Side-chain replacements in a minibinder against a UspA domain-containing protein

The target is a UspA domain-containing protein from Eubacteriales.

Target sequence: MNNIQNILVCVTQQKTCERLIKKGAELKRNNEKSELYVIHVAKEGDNFLNNPFQDDALEYLFDISKEYGASMIVLRSNLIAKTIAEFARTNNVSDIVLGSSPSDYRNNSIIIELKSLLPAIQFHIVNGE

Starting binder sequence: MPRRKSYADYLAEVLEAHRKGKPIHARENIQVAYNIGARAIKRGEEVTPEMLKYYRELKEILQ

All structures and binding outcomes described here are computed predictions, not measurements.

1. Under R43→K, predicted affinity for the target holds about steady. Binder R43, in helix 2, forms a salt bridge with target E59, and lysine keeps it, so either positive side chain appears adequate. The starting sequence remains the best design so far.

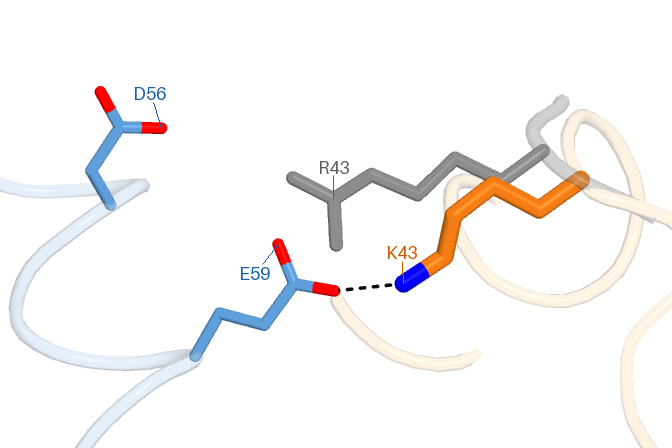
R43→K beside target D56 and E59, with the old side chain in gray, the new one in orange and target residues in blue. In every panel, a dashed line is a polar contact in that particular model; the text goes by what most predictions agree on, which may be fewer bonds.

2. The replacement K5→E is predicted to hurt binding. In the binder's N-terminal loop, K5 hydrogen-bonds with target K66, including backbone to backbone, and rests against target G69 and A70. With glutamate the binder cannot be placed reliably, so any role of the charge reversal cannot be traced to particular contacts. K5 stays.

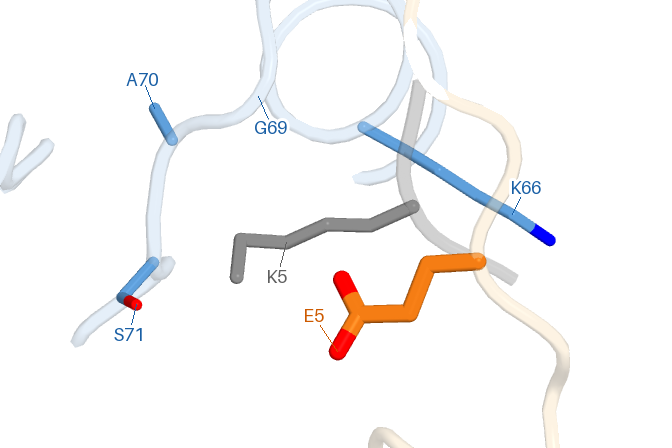
K5→E with target K66, G69, A70 and S71.

3. In the Y10→F variant, modelled recognition of the target is about equal to that of the best design so far. Either ring on binder helix 1 lies against target F62 and M72, suggesting that the tyrosine hydroxyl adds little. The replacement is not kept.

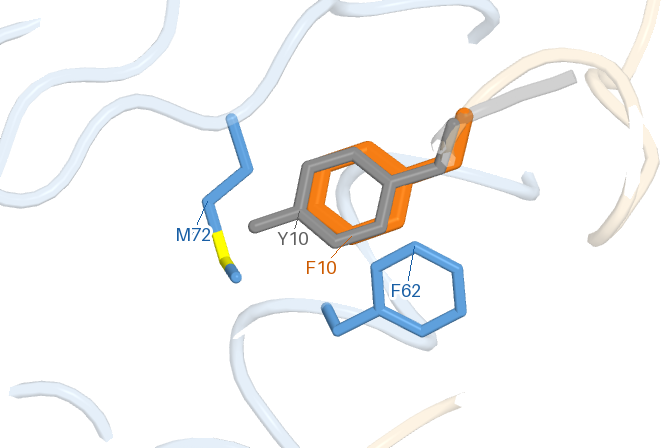
Y10→F next to target F62 and M72.

4. In the I36→K variant, the computed interaction with the target is greatly weakened. Binder I36, in helix 2, meets the ring of target F62, whereas the lysine design has no dependable binding arrangement. A charge is probably costly at this hydrophobic contact, and I36 is retained.

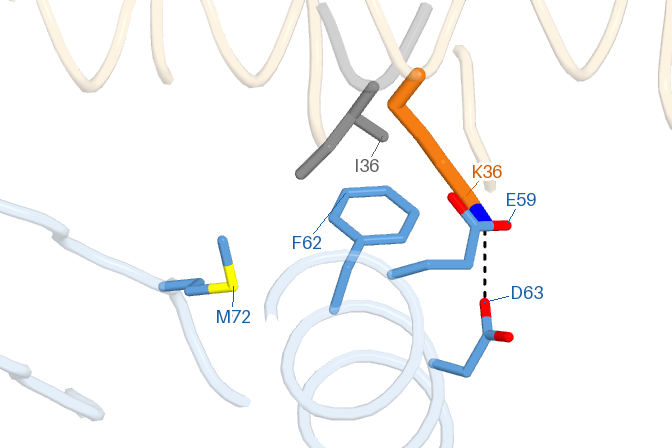
I36→K with target E59, F62, D63 and M72.

5. Under H25→Q + A26→Y, predicted affinity goes up. In binder helix 2, Q25 keeps the histidine's contact with target L75 and adds a main-chain hydrogen bond with the backbone of target R76. Binder Y26 also reaches L75, where alanine has no lasting contact, and binder K5 now leans on target S71. Either replacement or both could account for the gain. The pair is carried forward as the best design so far.

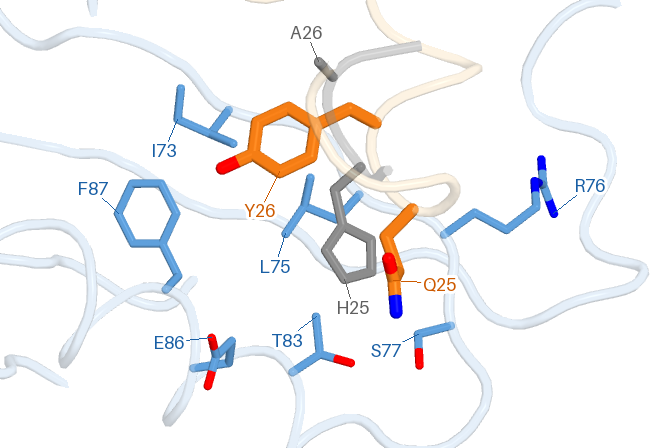
H25→Q + A26→Y among target residues including I73, L75, R76 and F87.

6. In the prediction, K5→M seems to hurt binding. Methionine preserves the backbone pairing with target K66 but gives up the hydrogen bond to target S71 and the contacts with target G69 and A70. Binder P2 also leaves target A25, and binder Q25 leaves target L75. A nonpolar chain of similar length apparently seats the loop less well, and it is not adopted.

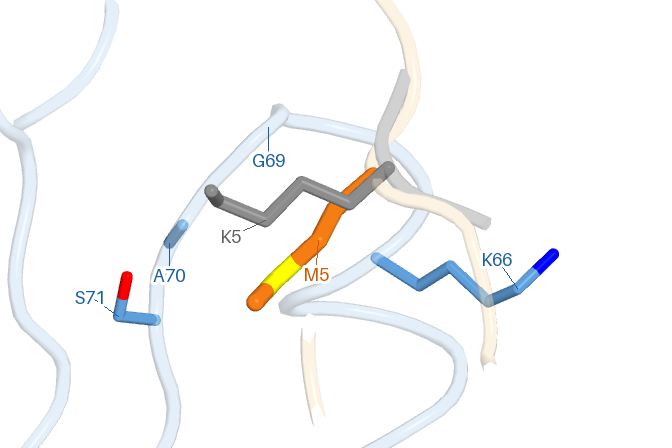
K5→M beside target K66, G69, A70 and S71.

7. In the R4→Y + E46→K variant, predicted recognition is far poorer than in the best design so far. Both binder loop positions lose salt bridges, residue 4 with target E67 and residue 46 with target K66, although Y4 still touches those target residues. The binder shifts, and its K5 loses the backbone pairing with K66. Disrupted charge complementarity is a plausible cause, but this design cannot apportion the loss. Neither replacement is kept.

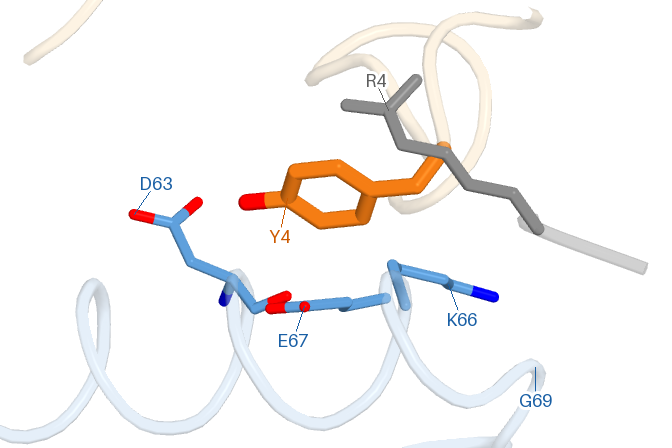
R4→Y with target D63, K66, E67 and G69.

8. In the R4→Y + Q31→Y variant, the modelled interaction is weakened. Binder Y4 contacts target K66 but no longer E67, while Y31, at a previously unengaged helix 2 position, only grazes target D55. The binder again moves, drawing its P2 away from target A25 and K28. Both designs carrying Y4 fare worse, which hints that the arginine's salt bridge matters, though neither tests it alone. The pair is discarded.

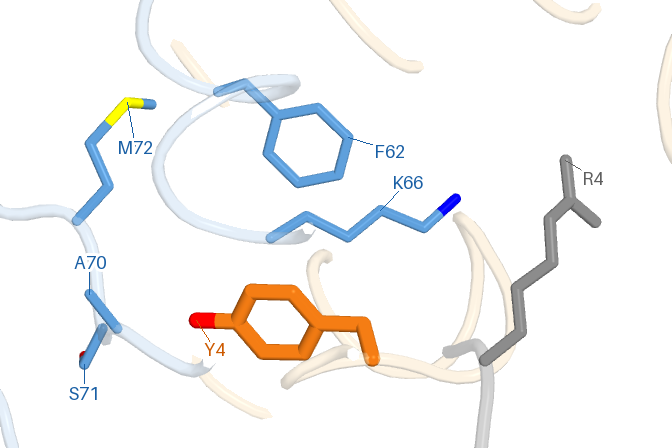
R4→Y near target F62, K66, A70, S71 and M72, with the old binder superimposed on the new pose.

9. Under N29→L + R43→A, computed affinity goes down sharply. In binder helix 2, leucine still touches target V74 but lacks the amide that hydrogen-bonds to its backbone, and alanine cannot form the salt bridge with target E59. The binder settles differently, with its R39 pairing with target D63 and its R4 no longer resting on target K66 and E67. Either lost polar interaction could be responsible, and both replacements are dropped.

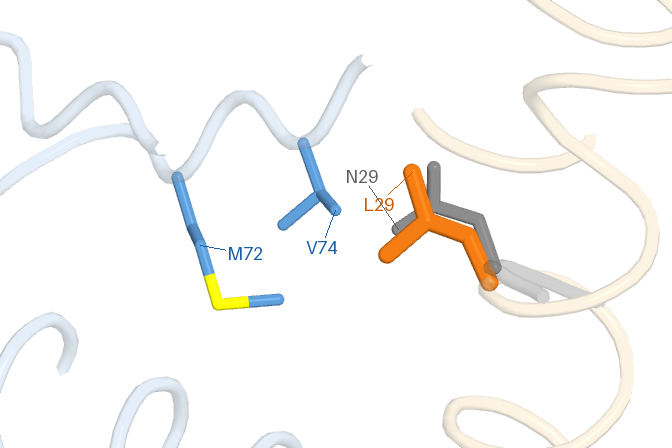
N29→L near target M72 and V74, with the old binder overlaid on the new pose.

10. The replacement Y10→F, now alongside binder Q25 and Y26, seems binding-neutral in the prediction. Contacts with target F62 and M72 persist, while binder R39 gains a salt bridge with target D56 and binder P2 parts from target A25. The hydroxyl again looks dispensable, and the best design so far is unchanged.

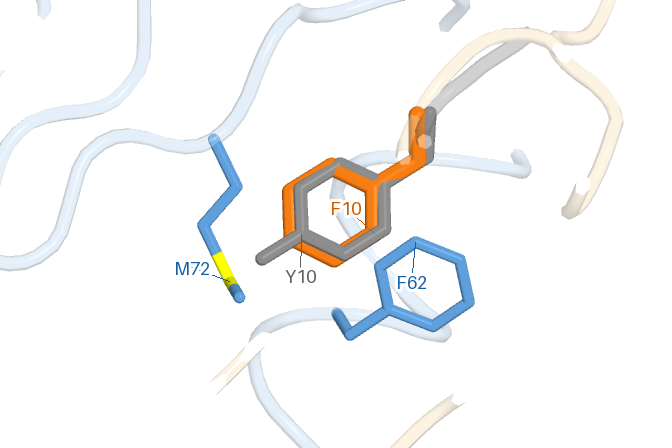
Y10→F beside target F62 and M72.

11. In the I36→N variant, modelled recognition is poorer than in the best design so far. Asparagine still reaches target F62, but binder Q25 loses its hold on target L75 and R76. Together with the larger loss for lysine, this suggests that position 36 needs a nonpolar surface against the aromatic ring. Isoleucine stays.

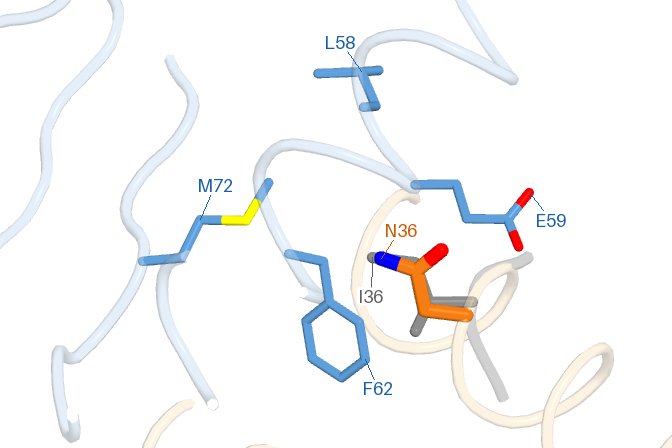
I36→N with target L58, E59, F62 and M72.

12. In the E46→H variant, the predicted interaction is weakened. The salt bridge from binder E46 to target K66 disappears, and the largely neutral histidine finds no stable partner. Binder K5 also loses a hydrogen bond to K66. This single replacement supports a role for negative charge at position 46, consistent with design 7, and E46 is retained.

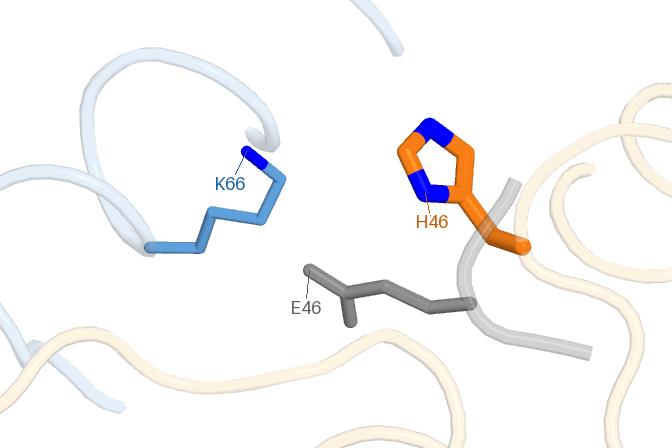
E46→H next to target K66.

13. Under Y26→E, expected affinity holds about steady. Glutamate gives up the contact with target L75, and the backbone bond between binder Q25 and target R76 also lapses. Both features arise in design 5, yet neither appears essential, so the contacts leave that earlier gain unexplained. Y26 remains in place.

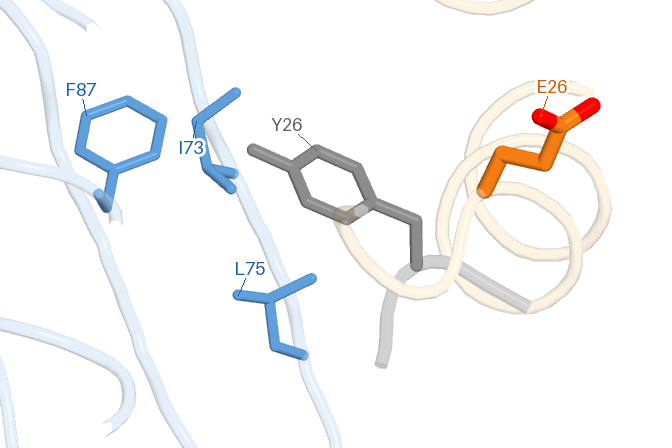
Y26→E with target I73, L75 and F87.

14. The replacement Y10→K is predicted to help binding. Lysine trades target M72 for K66 while staying against F62, and it hydrogen-bonds to target S65 and the backbone of A70. Its hydrocarbon stem probably stands in for the ring, while its amino group makes bonds that neither tyrosine nor phenylalanine makes here. Elsewhere, binder M1 gains contact with target E26 and binder Y26 loses target L75. This becomes the best design so far.

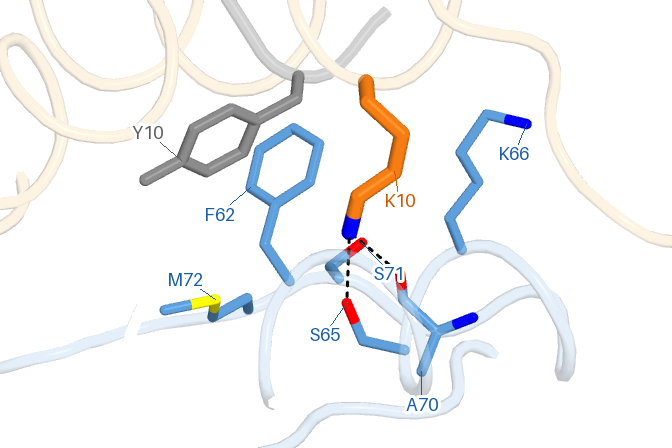
Y10→K among target F62, S65, K66, A70, S71 and M72.

15. In the I24→P variant, computed recognition is improved over the best design so far. Binder I24 only brushes target L75, and proline makes no persistent contact, but binder Y26 returns to L75. Proline may steady the start of helix 2, where its constrained backbone is often well tolerated, although the contacts do not establish this. The replacement is carried forward.

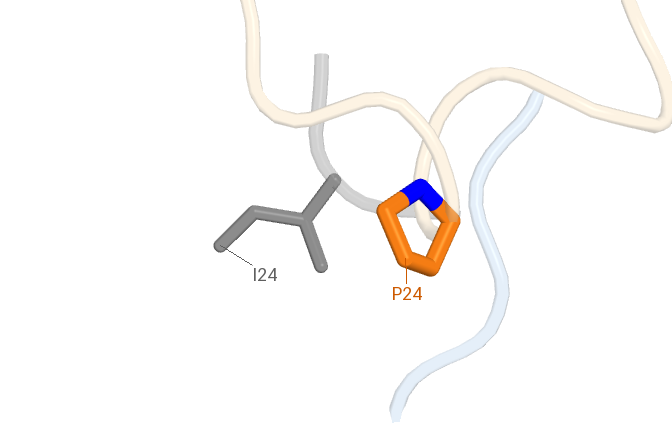
I24→P with the old binder overlaid on the new pose and no target residue near enough to draw.

16. In the K5→R variant, the predicted interaction is greatly weakened. Lysine engages target K66, G69, A70 and S71, whereas arginine yields no reliable complex to inspect. Since glutamate and methionine also fare worse, the site may need lysine's slender shape as well as its charge. K5 is kept.

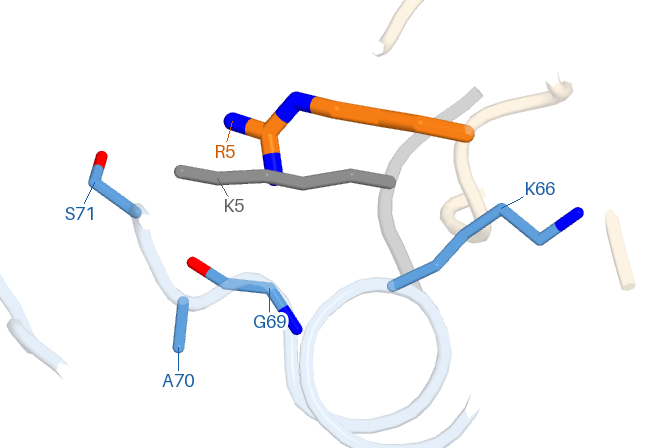
K5→R near target K66, G69, A70 and S71.

17. Under N29→Q, predicted affinity goes down steeply. Binder N29 touches target V74 and hydrogen-bonds to its backbone, but with glutamine the binder's placement becomes uncertain. The extra methylene may carry the amide past its partner, a reading compatible with design 9, where leucine lacks the amide altogether. N29 stays.

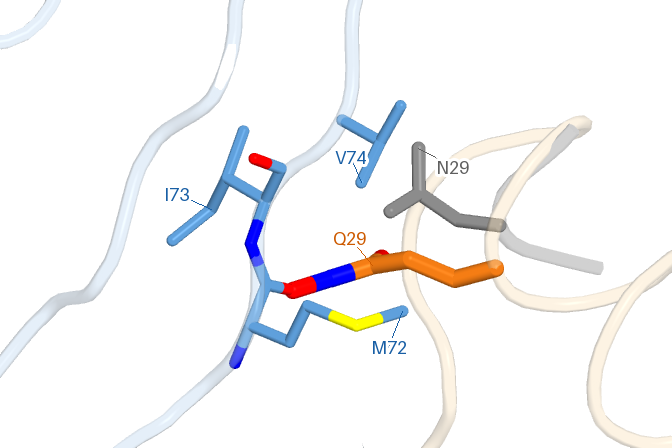
N29→Q beside target M72, I73 and V74.

The overall best is design 15, which carries Y10→K + I24→P + H25→Q + A26→Y. It is predicted to bind far better than the starting design, and its interface is modelled with confidence.

Final binder sequence: MPRRKSYADKLAEVLEAHRKGKPPQYRENIQVAYNIGARAIKRGEEVTPEMLKYYRELKEILQ

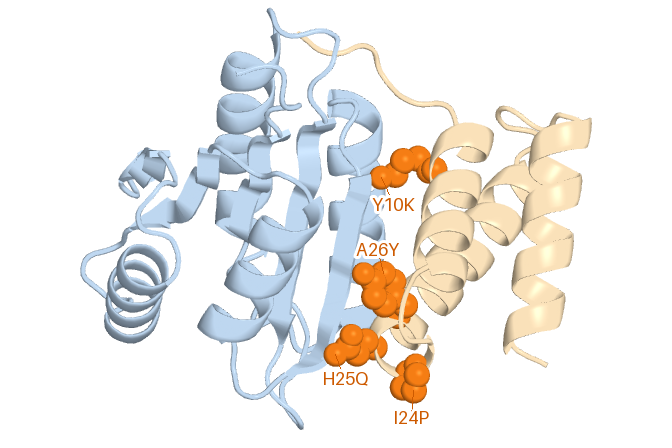
The whole final complex, with the target in pale blue, the binder in pale orange and side chains that differ from the start as orange spheres.

Against this target, the predictions favor a binder that covers target F62 with hydrocarbon and makes closely fitted polar contacts around it. Binder Y7, V32, I36 and the stem of K10 supply the cover, and position 36 does worse with asparagine or lysine. At binder position 10, lysine is preferred to an aromatic ring, probably because it also bonds to target S65 and A70. Binder K5, lying along target K66 and G69 to S71, and binder N29, bonded to the backbone of target V74, are best left alone, since even conservative replacements bring large predicted losses.

At the edge of the interface, the predictions favor an acidic binder residue 46 opposite target K66 and, less certainly, arginine at binder position 4 opposite target E67. Removing these charge pairs is best avoided. Binder position 43 accepts arginine or lysine, and position 26 accepts tyrosine or glutamate. Proline is favored at binder position 24, apparently through an indirect effect on how helix 2 meets the target.